Substitutions in a nanobody against an ErfK/YbiS/YcfS/YnhG family protein

A tryptophan on a strand of the target, an ErfK/YbiS/YcfS/YnhG family protein, is the landmark of this site. The starting binder, a nanobody, gathers side chains from its CDR1 and CDR2 loops around it, while CDR3 lies against neighbouring strands and loops. All structures and binding effects here are computed, so they are plausible estimates rather than measurements.

Target sequence: MQARLKQIGWFSGEVTSFYGTRTTTAISGFQRKRGFPVTGVADQRTYDRLLSMTRPPTQDELNNVTPQPPATSPGTAKWDADPRCLTGRVICISKTTRSLTWVIDGTAQYSMDVRFGSEAEPTREGVFSITWKKVDVISNLYGSAMPYSMFFSGGQAIHYSADFAANGYNGSSHGCVNVRNMTLLKQLYNTAPVGTKVVVHW

Starting binder sequence: EVQLVESGGGLVQPGRSLTLSCAASGFTISHVLMGWYRQAPGKQRELVAAIYDDDPQYADSVKGRFTISRDNAKNSIYLQMNSLRPEDTALYYCAAALHLFSPEWYWGQGTQVTVSS

Computed backbone of the complex, before any changes:
Amino acid sequence: MQARLKQIGWFSGEVTSFYGTRTTTAISGFQRKRGFPVTGVADQRTYDRLLSMTRPPTQDELNNVTPQPPATSPGTAKWDADPRCLTGRVICISKTTRSLTWVIDGTAQYSMDVRFGSEAEPTREGVFSITWKKVDVISNLYGSAMPYSMFFSGGQAIHYSADFAANGYNGSSHGCVNVRNMTLLKQLYNTAPVGTKVVVHW
Amino acid sequence: EVQLVESGGGLVQPGRSLTLSCAASGFTISHVLMGWYRQAPGKQRELVAAIYDDDPQYADSVKGRFTISRDNAKNSIYLQMNSLRPEDTALYYCAAALHLFSPEWYWGQGTQVTVSS
Repeated sequence: MQARLKQIGWFSGEVTSFYGTRTTTAISGFQRKRGFPVTGVADQRTYDRLLSMTRPPTQDELNNVTPQPPATSPGTAKWDADPRCLTGRVICISKTTRSLTWVIDGTAQYSMDVRFGSEAEPTREGVFSITWKKVDVISNLYGSAMPYSMFFSGGQAIHYSADFAANGYNGSSHGCVNVRNMTLLKQLYNTAPVGTKVVVHW
Repeated sequence: EVQLVESGGGLVQPGRSLTLSCAASGFTISHVLMGWYRQAPGKQRELVAAIYDDDPQYADSVKGRFTISRDNAKNSIYLQMNSLRPEDTALYYCAAALHLFSPEWYWGQGTQVTVSS
């Protein structure tokens, strides 16, 4: 249970066999977000929902081992054609394919892998615009570096993440859209002006 | 308790200027990402300008004509709109993102700008 809660950001401690306050707090947060009774106890509905939102833990996750870097991704991530991405210049971000695609008048130009916020700290979905961009930003909330940031939803941004490059999908952001291909991100950063439409969808 | 109150909208002729103000309360605007958005009838809300610290940035459609600024003493931001065009007609909103990473985006109620002969 702890490892699965960690996959979606509700649990942050070391994975153990001990069911303590950290586990109870994590379960309570998960339940609150579902609209379930907030008991801190993993009842059947809580457990079933958690299983449906997570994958079986790896041995590394069960043993608190830093995950190996992910395998090289295919050259082009698949994207779902969302109707809102079919006109103009659009940054199209699919949570389903976990991809960001630069699209011009409905024609994909290039795609890159992305990682999202956990269920506890989700990346917002919807239609946005790039509001502000900077090569060097430090999060005032977490103190983490956000290279090549393009902000689109409040304080959420598209940015490079060394953690995503190293750990792949064995982790999450705090709500930002993490990119691991620095070359394509720099190209996008230099191409997409402030005001560029951003669509985050399933 | 966070509030953003826009003012300064009105009816103006093409080519004229207008200054919008946004007074913030419930927080200090220092080190906060602030911006102006606009929404024309039947269209989606679109970014006009944003400012973080000393770095103002603009949508291409207004670059060179509009200037966003901040006055920390009055806890306010402004939008100086020069060389107004009929296509600038919209409801203009002030917006604030209190923390980077946070998804919370606070909005004012908007002030109408109408550019017409």

Numbering is sequential along each chain, not by an antibody scheme. Residues numbered above 120, such as that tryptophan, Trp132, are the target's, and all others named here are the binder's. Each mutant is made from and compared with the template, the best design so far.

Binder Ala59, in CDR2, only grazes target Val194. Can you say whether Ala59Met raises binding?

Result: It does, by prediction, and Met59 enters the template. It packs against Val194 and Gly195, suggesting that the longer nonpolar chain fills space alanine cannot reach. Elsewhere, CDR3 gains backbone hydrogen bonds to Ser153 and Gln156 and loses one to Asn140, while Asp60 leaves Pro193.

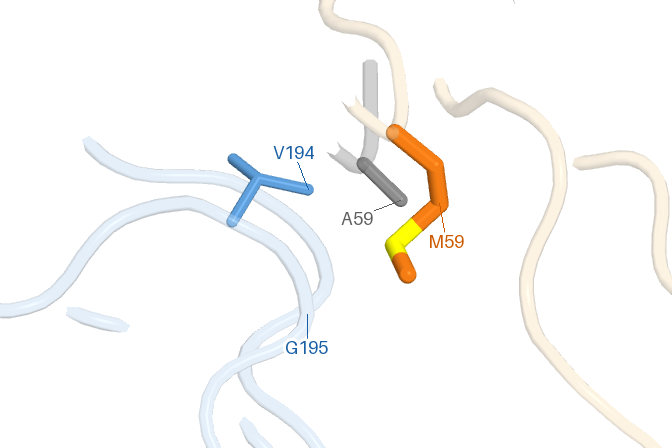
Ala59Met beside target Val194 and Gly195, with the old side chain gray, the new one orange and target residues blue. Here and below, any dashes link polar atoms that lie close in one sampled model; the text follows the consensus of the predictions, so the two can differ.

Binder Tyr52, in CDR2, rests against target Trp132. Is Tyr52Asp a neutral change for binding?

Result: No, it is predicted to be highly detrimental. Asp52 still touches Trp132, but a small, charged carboxylate is probably a poor replacement for an aromatic ring against the broad indole.

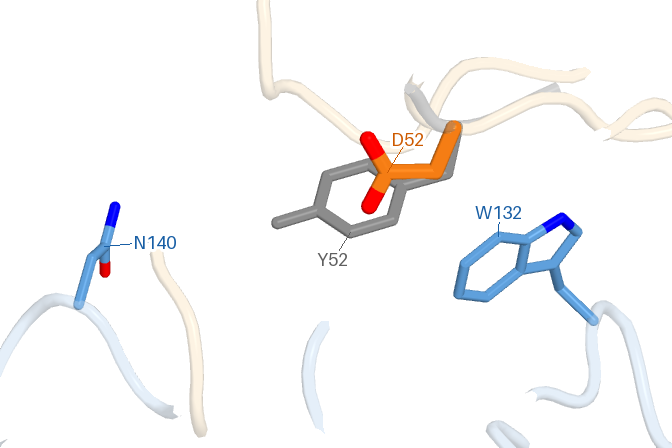
Tyr52Asp with target Trp132 and Asn140.

Binder Ala97, in CDR3, sits against target Gly154. Is Ala97Ser a gain or a loss?

Result: A loss in predicted binding. Ser97 keeps the contact and hydrogen bonds to the Gly155 backbone, but Pro103 loses its bond to Ser153 and Trp105 leaves Thr131. The new bond may not repay the cost of burying a hydroxyl and disturbing its neighbours.

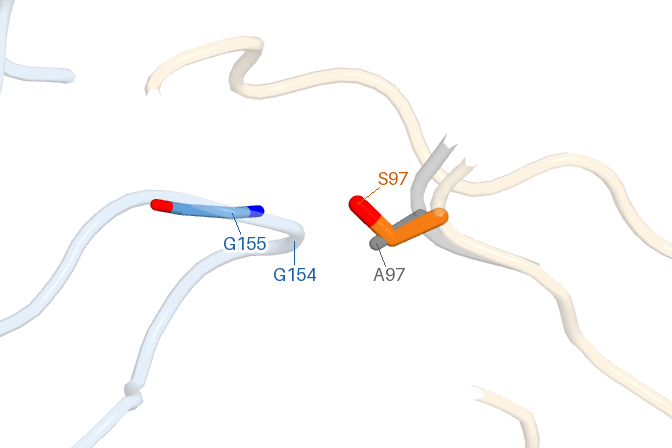
Ala97Ser with target Gly154 and Gly155.

Binder Met59 covers target Val194 and Gly195. How does Met59Phe look for binding?

Result: Poor, as modelled binding deteriorates. Phe59 touches Gly195 but not Val194, and the bond from Pro103 to Ser153 disappears. A rigid ring presumably follows this surface less well than flexible methionine.

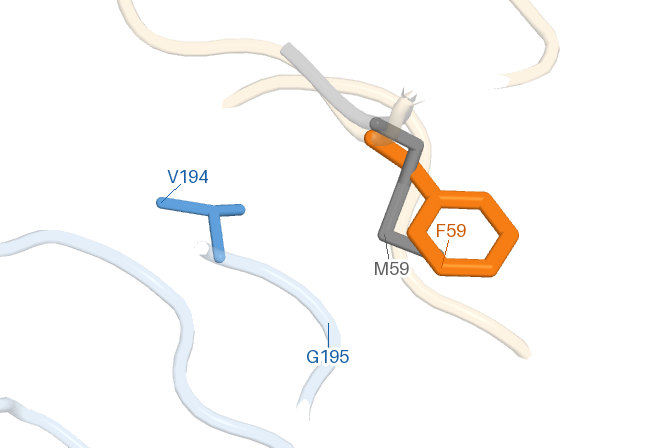
Met59Phe with target Val194 and Gly195.

Binder Gln57, in CDR2, touches target Trp132, Lys133 and Val194 and hydrogen bonds to the Lys133 backbone. Ser102, in CDR3, pairs backbone to backbone with Gly155. Does Gln57Tyr + Ser102Asp hold the target more firmly than the template does?

Result: No, it is expected to hold far less firmly. No reliable pose emerges, so new contacts cannot be read. Losing glutamine's polar fit is a plausible cause, but the two substitutions cannot be separated.

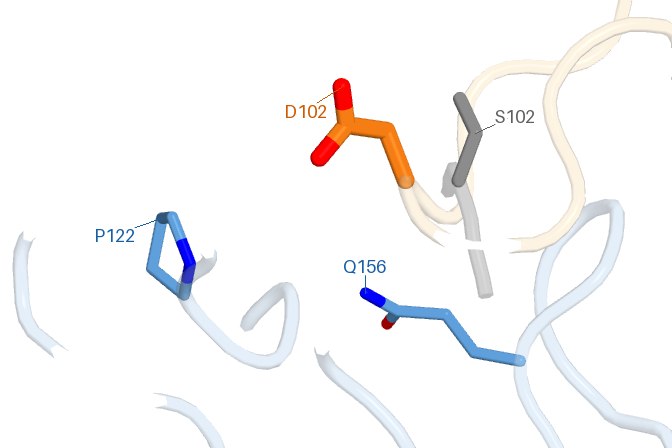
Ser102Asp with target Pro122 and Gln156, the mutant laid onto the earlier design's pose.

In CDR3, binder Pro103 touches target Arg124 and Gln156, and its backbone bonds to Ser153. Glu104 just brushes Gly154. Does Pro103Gly + Glu104Asp raise binding?

Result: It does in the prediction, and both substitutions join the template. The Gly103 backbone hydrogen bonds to Arg124 and Gly155, and Asp104 forms a salt bridge with Arg124. Elsewhere, Asp55 gains a salt bridge to Lys134, and His31 and Leu98 gain backbone bonds to Asn140, while the bonds from Phe101 to Gln156 and Ser102 to Gly155 go. Glycine may let the loop settle with its acid facing the arginine, though neither substitution can be credited alone.

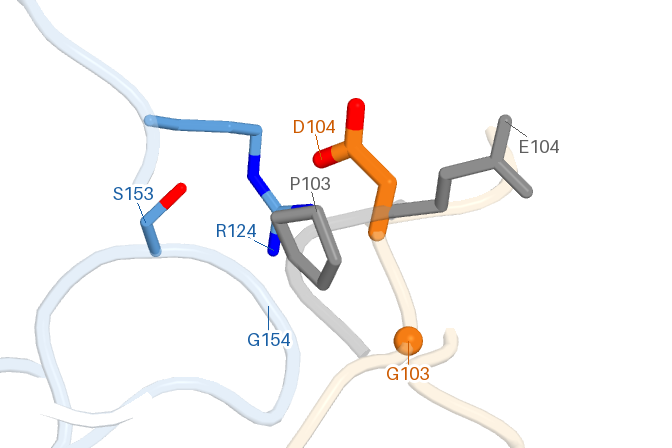
Pro103Gly + Glu104Asp with target Arg124, Ser153 and Gly154, the old binder laid onto the new pose.

Binder Gln57 still nestles among target Trp132, Lys133 and Val194, bonded to the Lys133 backbone. Is Gln57Trp neutral?

Result: No, computed binding falls sharply, and the binder cannot be placed with confidence. Tryptophan is probably too bulky and unable to reproduce the amide's hydrogen bond, which would also fit the earlier mutant containing Tyr57.

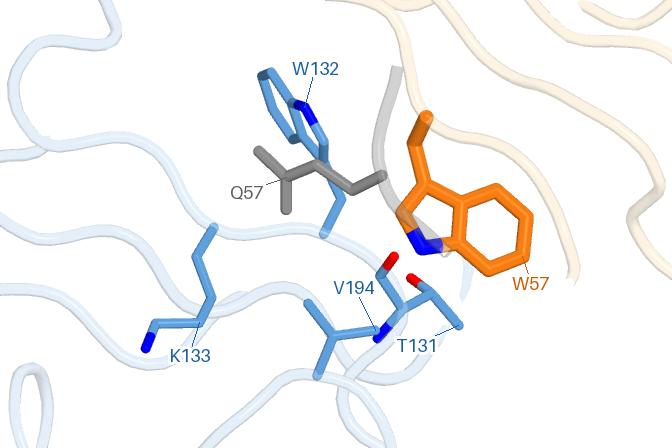
Gln57Trp with target Thr131, Trp132, Lys133 and Val194.

Binder Ala50, in CDR2, touches target Trp132, and the Gly103 backbone bonds to Arg124 and Gly155. Would you call Ala50Asn + Gly103Ser a gain or a loss?

Result: Seemingly a large loss, with no trustworthy pose predicted. Asparagine may crowd Trp132, or serine may restrict the CDR3 backbone, and either could be responsible.

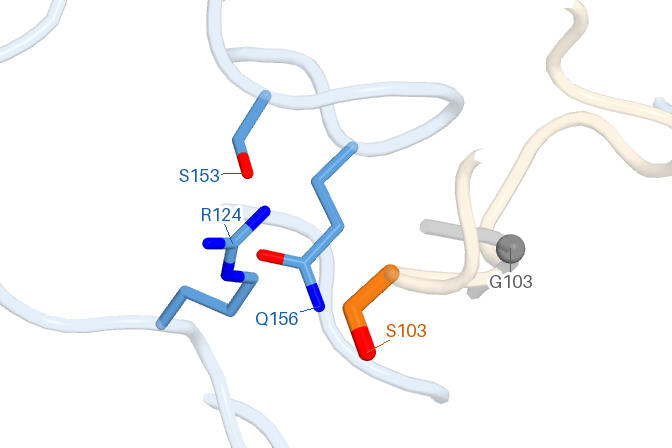
Gly103Ser with target Arg124, Ser153 and Gln156.

Binder Ala50 lies against target Trp132, while Leu98, in CDR3, bonds through its backbone to Asn140. How does Ala50Arg + Leu98His look?

Result: Very poor, with predicted binding far weaker and the pose uncertain. A long, charged arginine may not fit where a methyl group sits, although His98 could contribute.

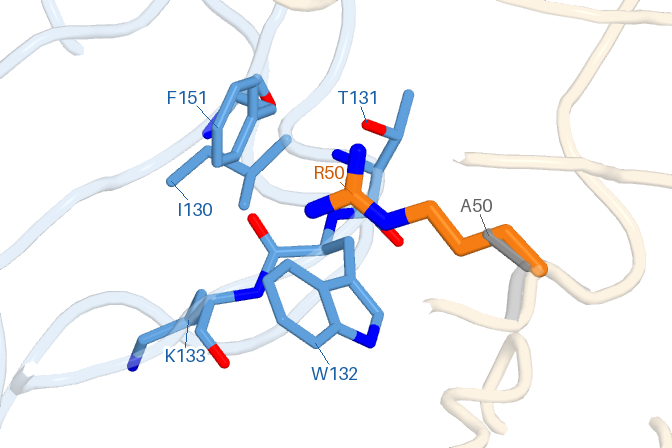
Ala50Arg with target Thr131, Trp132 and Phe151, the mutant laid onto the earlier design's pose.

Binder Trp105, in CDR3, leans on target Thr131 and Gly154. Does Trp105Glu leave the target more firmly bound?

Result: No, about as firmly in the model, so the template keeps Trp105. Glu105 forms a salt bridge with Arg124, touches Gly154 and bonds to its backbone, while neighbouring CDR3 contacts rearrange. The polar gains appear to offset the lost packing.

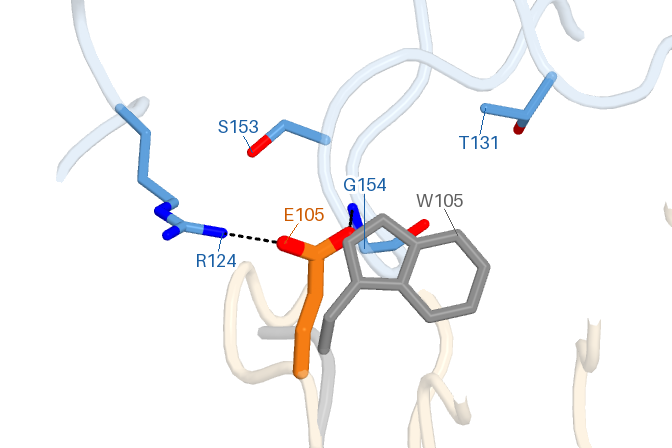
Trp105Glu with target Arg124, Thr131, Ser153 and Gly154.

Binder Ala50 contacts target Trp132, and Met59 contacts Val194 and Gly195. Can you say whether Ala50Thr + Met59Asn raises binding?

Result: It doesn't; it greatly lowers predicted binding. Thr50 touches Thr131 and Trp132 and bonds to the Thr131 backbone, but Asn59 scarcely reaches its patch, and Asp55 loses its salt bridge. Lost methionine packing probably matters, and threonine may carry its own cost despite the added contacts.

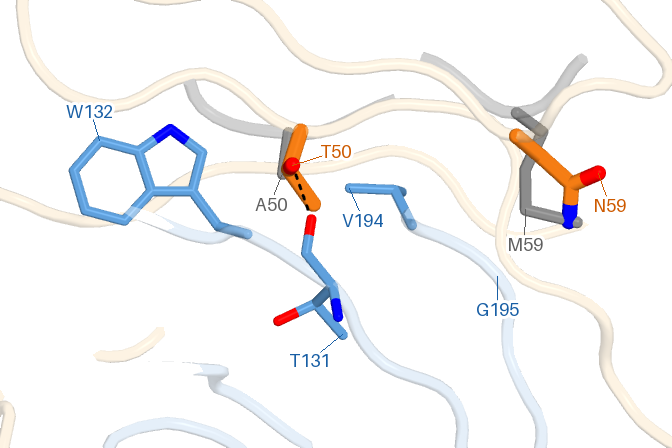
Ala50Thr + Met59Asn with target Thr131, Trp132, Val194 and Gly195.

Binder Met59 rests on target Val194 and Gly195, and His99, in CDR3, on Leu141. Is Met59Ala + His99Glu neutral?

Result: No, it is computed to be detrimental. Ala59 only skims Val194, Glu99 hardly meets Leu141 or Gly155, and His31 and Leu98 lose their bonds to Asn140. Because this reverses the helpful Ala59Met, the shortened side chain is the likelier cause.

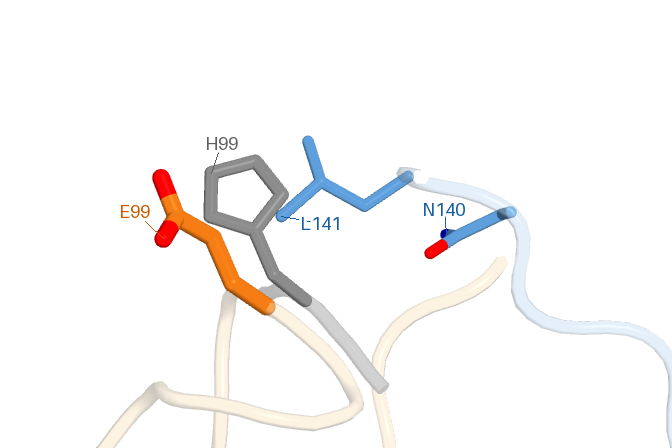
His99Glu with target Asn140 and Leu141.

Binder Asp55, in CDR2, touches target Trp132, makes a backbone hydrogen bond to it and forms a salt bridge with Lys134. Gly103 bonds to Arg124 and Gly155. Is Asp55Glu + Gly103Lys a gain or a loss?

Result: A large predicted loss. Glu55 keeps the hydrogen bond and salt bridge but shifts its packing to Lys134. Lys103 lies against Arg124 and Gln156 without glycine's backbone bonds, and Leu98 and Phe101 also shed contacts. A disturbed CDR3 is a reasonable explanation, though Glu55 may share the blame.

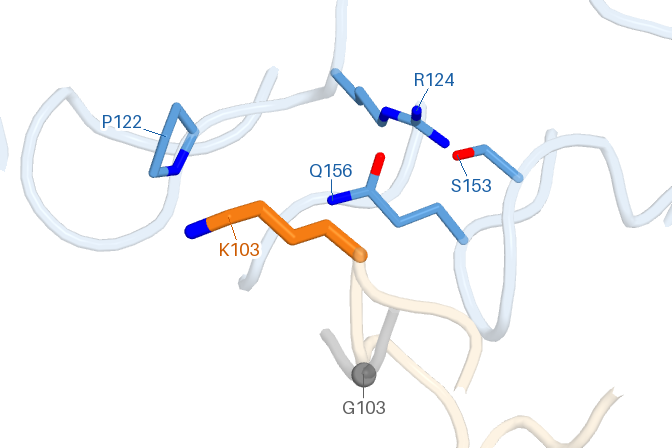
Gly103Lys with target Pro122, Arg124, Ser153 and Gln156, the old binder laid onto the new pose.

Binder His99 touches target Leu141. Its neighbour Leu100 packs against Ser139 and Phe151, with backbone bonds to Ser139 and Asn140. How does His99Glu + Leu100Phe look?

Result: Unremarkable, with expected binding about unchanged, and neither substitution is kept. Glu99 makes only glancing contacts. Phe100 meets Val137, Asn140 and Phe151 and retains the bond to Asn140. Both positions may be tolerant, or their effects may cancel.

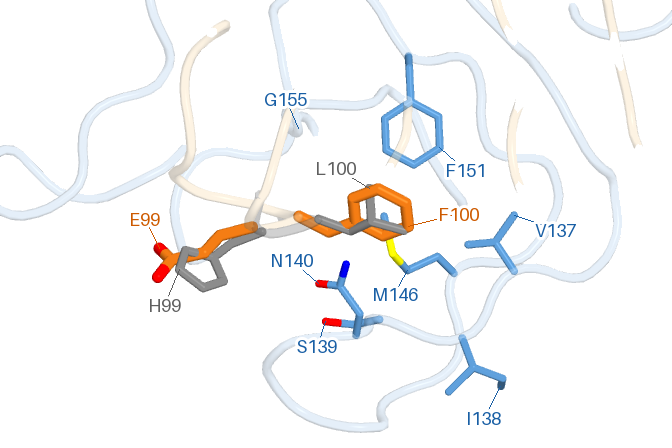
His99Glu + Leu100Phe with target Val137, Ser139, Asn140 and Phe151.

Binder Phe101, in CDR3, sits among target Ser139, Tyr142, Ser144, Met146, His159, His174 and Cys176, and its backbone pairs with Gly155. Does Phe101Gly hold the target more firmly than the template does?

Result: Yes, far more firmly by prediction, and Gly101 joins the template. The ring's contacts vanish, but the backbone bond stays. Leu100 reaches Val137 and Ser102 regains its bond to Gly155, while His31, Asp55 and Ser102 lose polar links to Asn140, Lys134 and Arg124, respectively. These contacts do not explain so large a gain. Perhaps seating a ring in this partly polar pocket strains the loop.

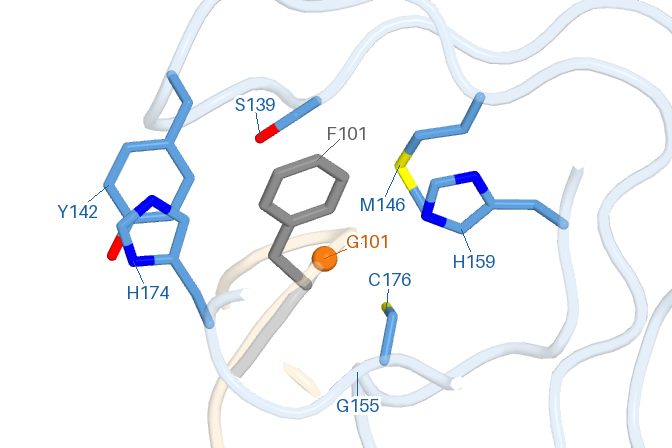
Phe101Gly with target Ser139, Tyr142, Met146, Gly155, His159, His174 and Cys176.

Binder Gly101 now makes only its backbone bond to target Gly155. Does Gly101Tyr raise binding?

Result: It doesn't; modelled binding drops. Tyr101 refills the pocket and hydrogen bonds to His159 and Asn178, and Asp55 recovers its salt bridge. However, Leu100 leaves Val137 and Ser102 loses its bond to Gly155. With either ring, filling the pocket seems to compromise the fit of the adjoining loop.

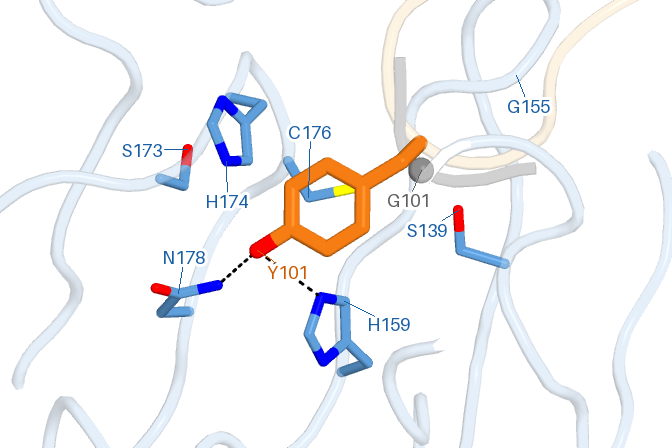
Gly101Tyr with target Ser139, Gly155, His159, His174 and Asn178.

Binder Asp104 touches target Arg124 and forms a salt bridge with it. Is Asp104Asn neutral?

Result: Yes, about neutral in the prediction, and Asp104 stays. Asn104 still touches Arg124 and hydrogen bonds to it, suggesting that a short polar partner suffices without the charge.

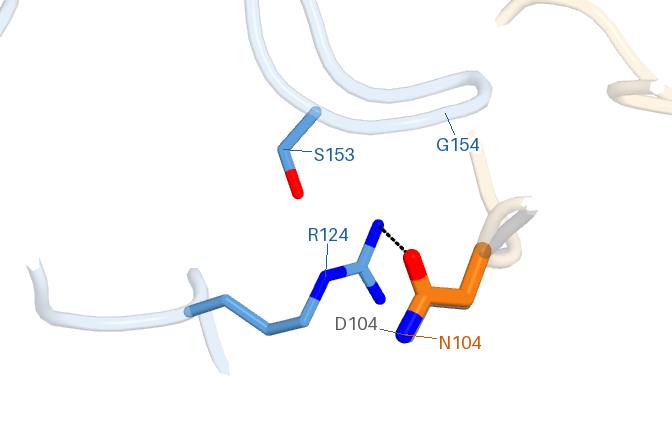
Asp104Asn with target Arg124, Ser153 and Gly154.

Binder Ser102 touches target Tyr142 and pairs with the Gly155 backbone. Is Ser102His a gain or a loss?

Result: Seemingly neither, as computed binding is about level, and Ser102 stays. His102 keeps both interactions and reaches Leu141, while His31 regains its bond to Asn140. The backbone bond may matter more here than added side-chain contact.

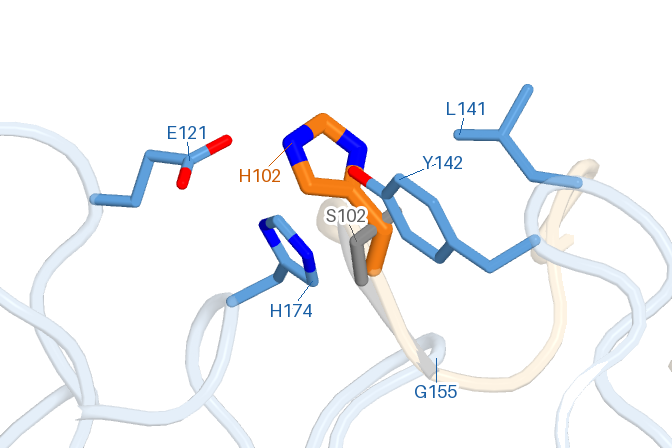
Ser102His with target Leu141, Tyr142, Gly155 and His174.

The best design overall carries Ala59Met + Phe101Gly + Pro103Gly + Glu104Asp. It is predicted to bind far better than the starting nanobody, with a confidently modelled interface.

Its sequence: EVQLVESGGGLVQPGRSLTLSCAASGFTISHVLMGWYRQAPGKQRELVAAIYDDDPQYMDSVKGRFTISRDNAKNSIYLQMNSLRPEDTALYYCAAALHLGSGDWYWGQGTQVTVSS

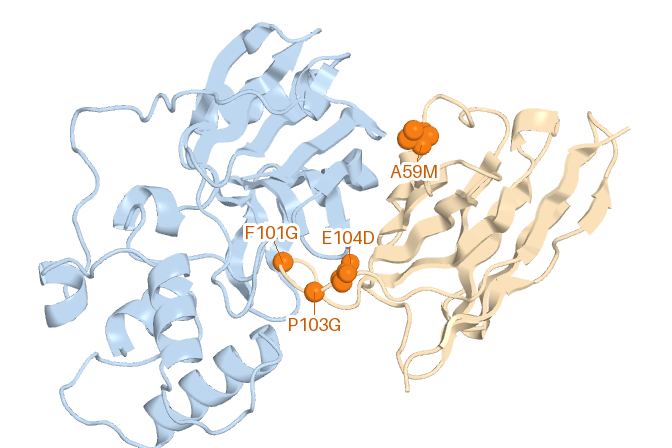
The whole final complex, target pale blue and binder pale orange, with the side chains that differ from the start as orange spheres.

Around target Trp132, the predictions favor an aromatic Tyr52, a Gln57 that bonds to the Lys133 backbone and probably a small Ala50, although that position is changed only in paired substitutions. Beside them, flexible, nonpolar Met59 suits Val194 and Gly195 better than alanine or phenylalanine.

In CDR3, they favor a backbone that hydrogen bonds to target Gly155 from positions 101 to 103, with glycine at 101 and probably at 103. Alanine suits position 97, and a short polar side chain, aspartate or asparagine, suits 104 opposite target Arg124. Positions 99, 100, 102 and 105 appear to allow some variation. The predictions argue against an acid at 52, large rings at 57, a hydroxyl at 97 and an aromatic ring at 101, however well that ring seems to fill the target's pocket.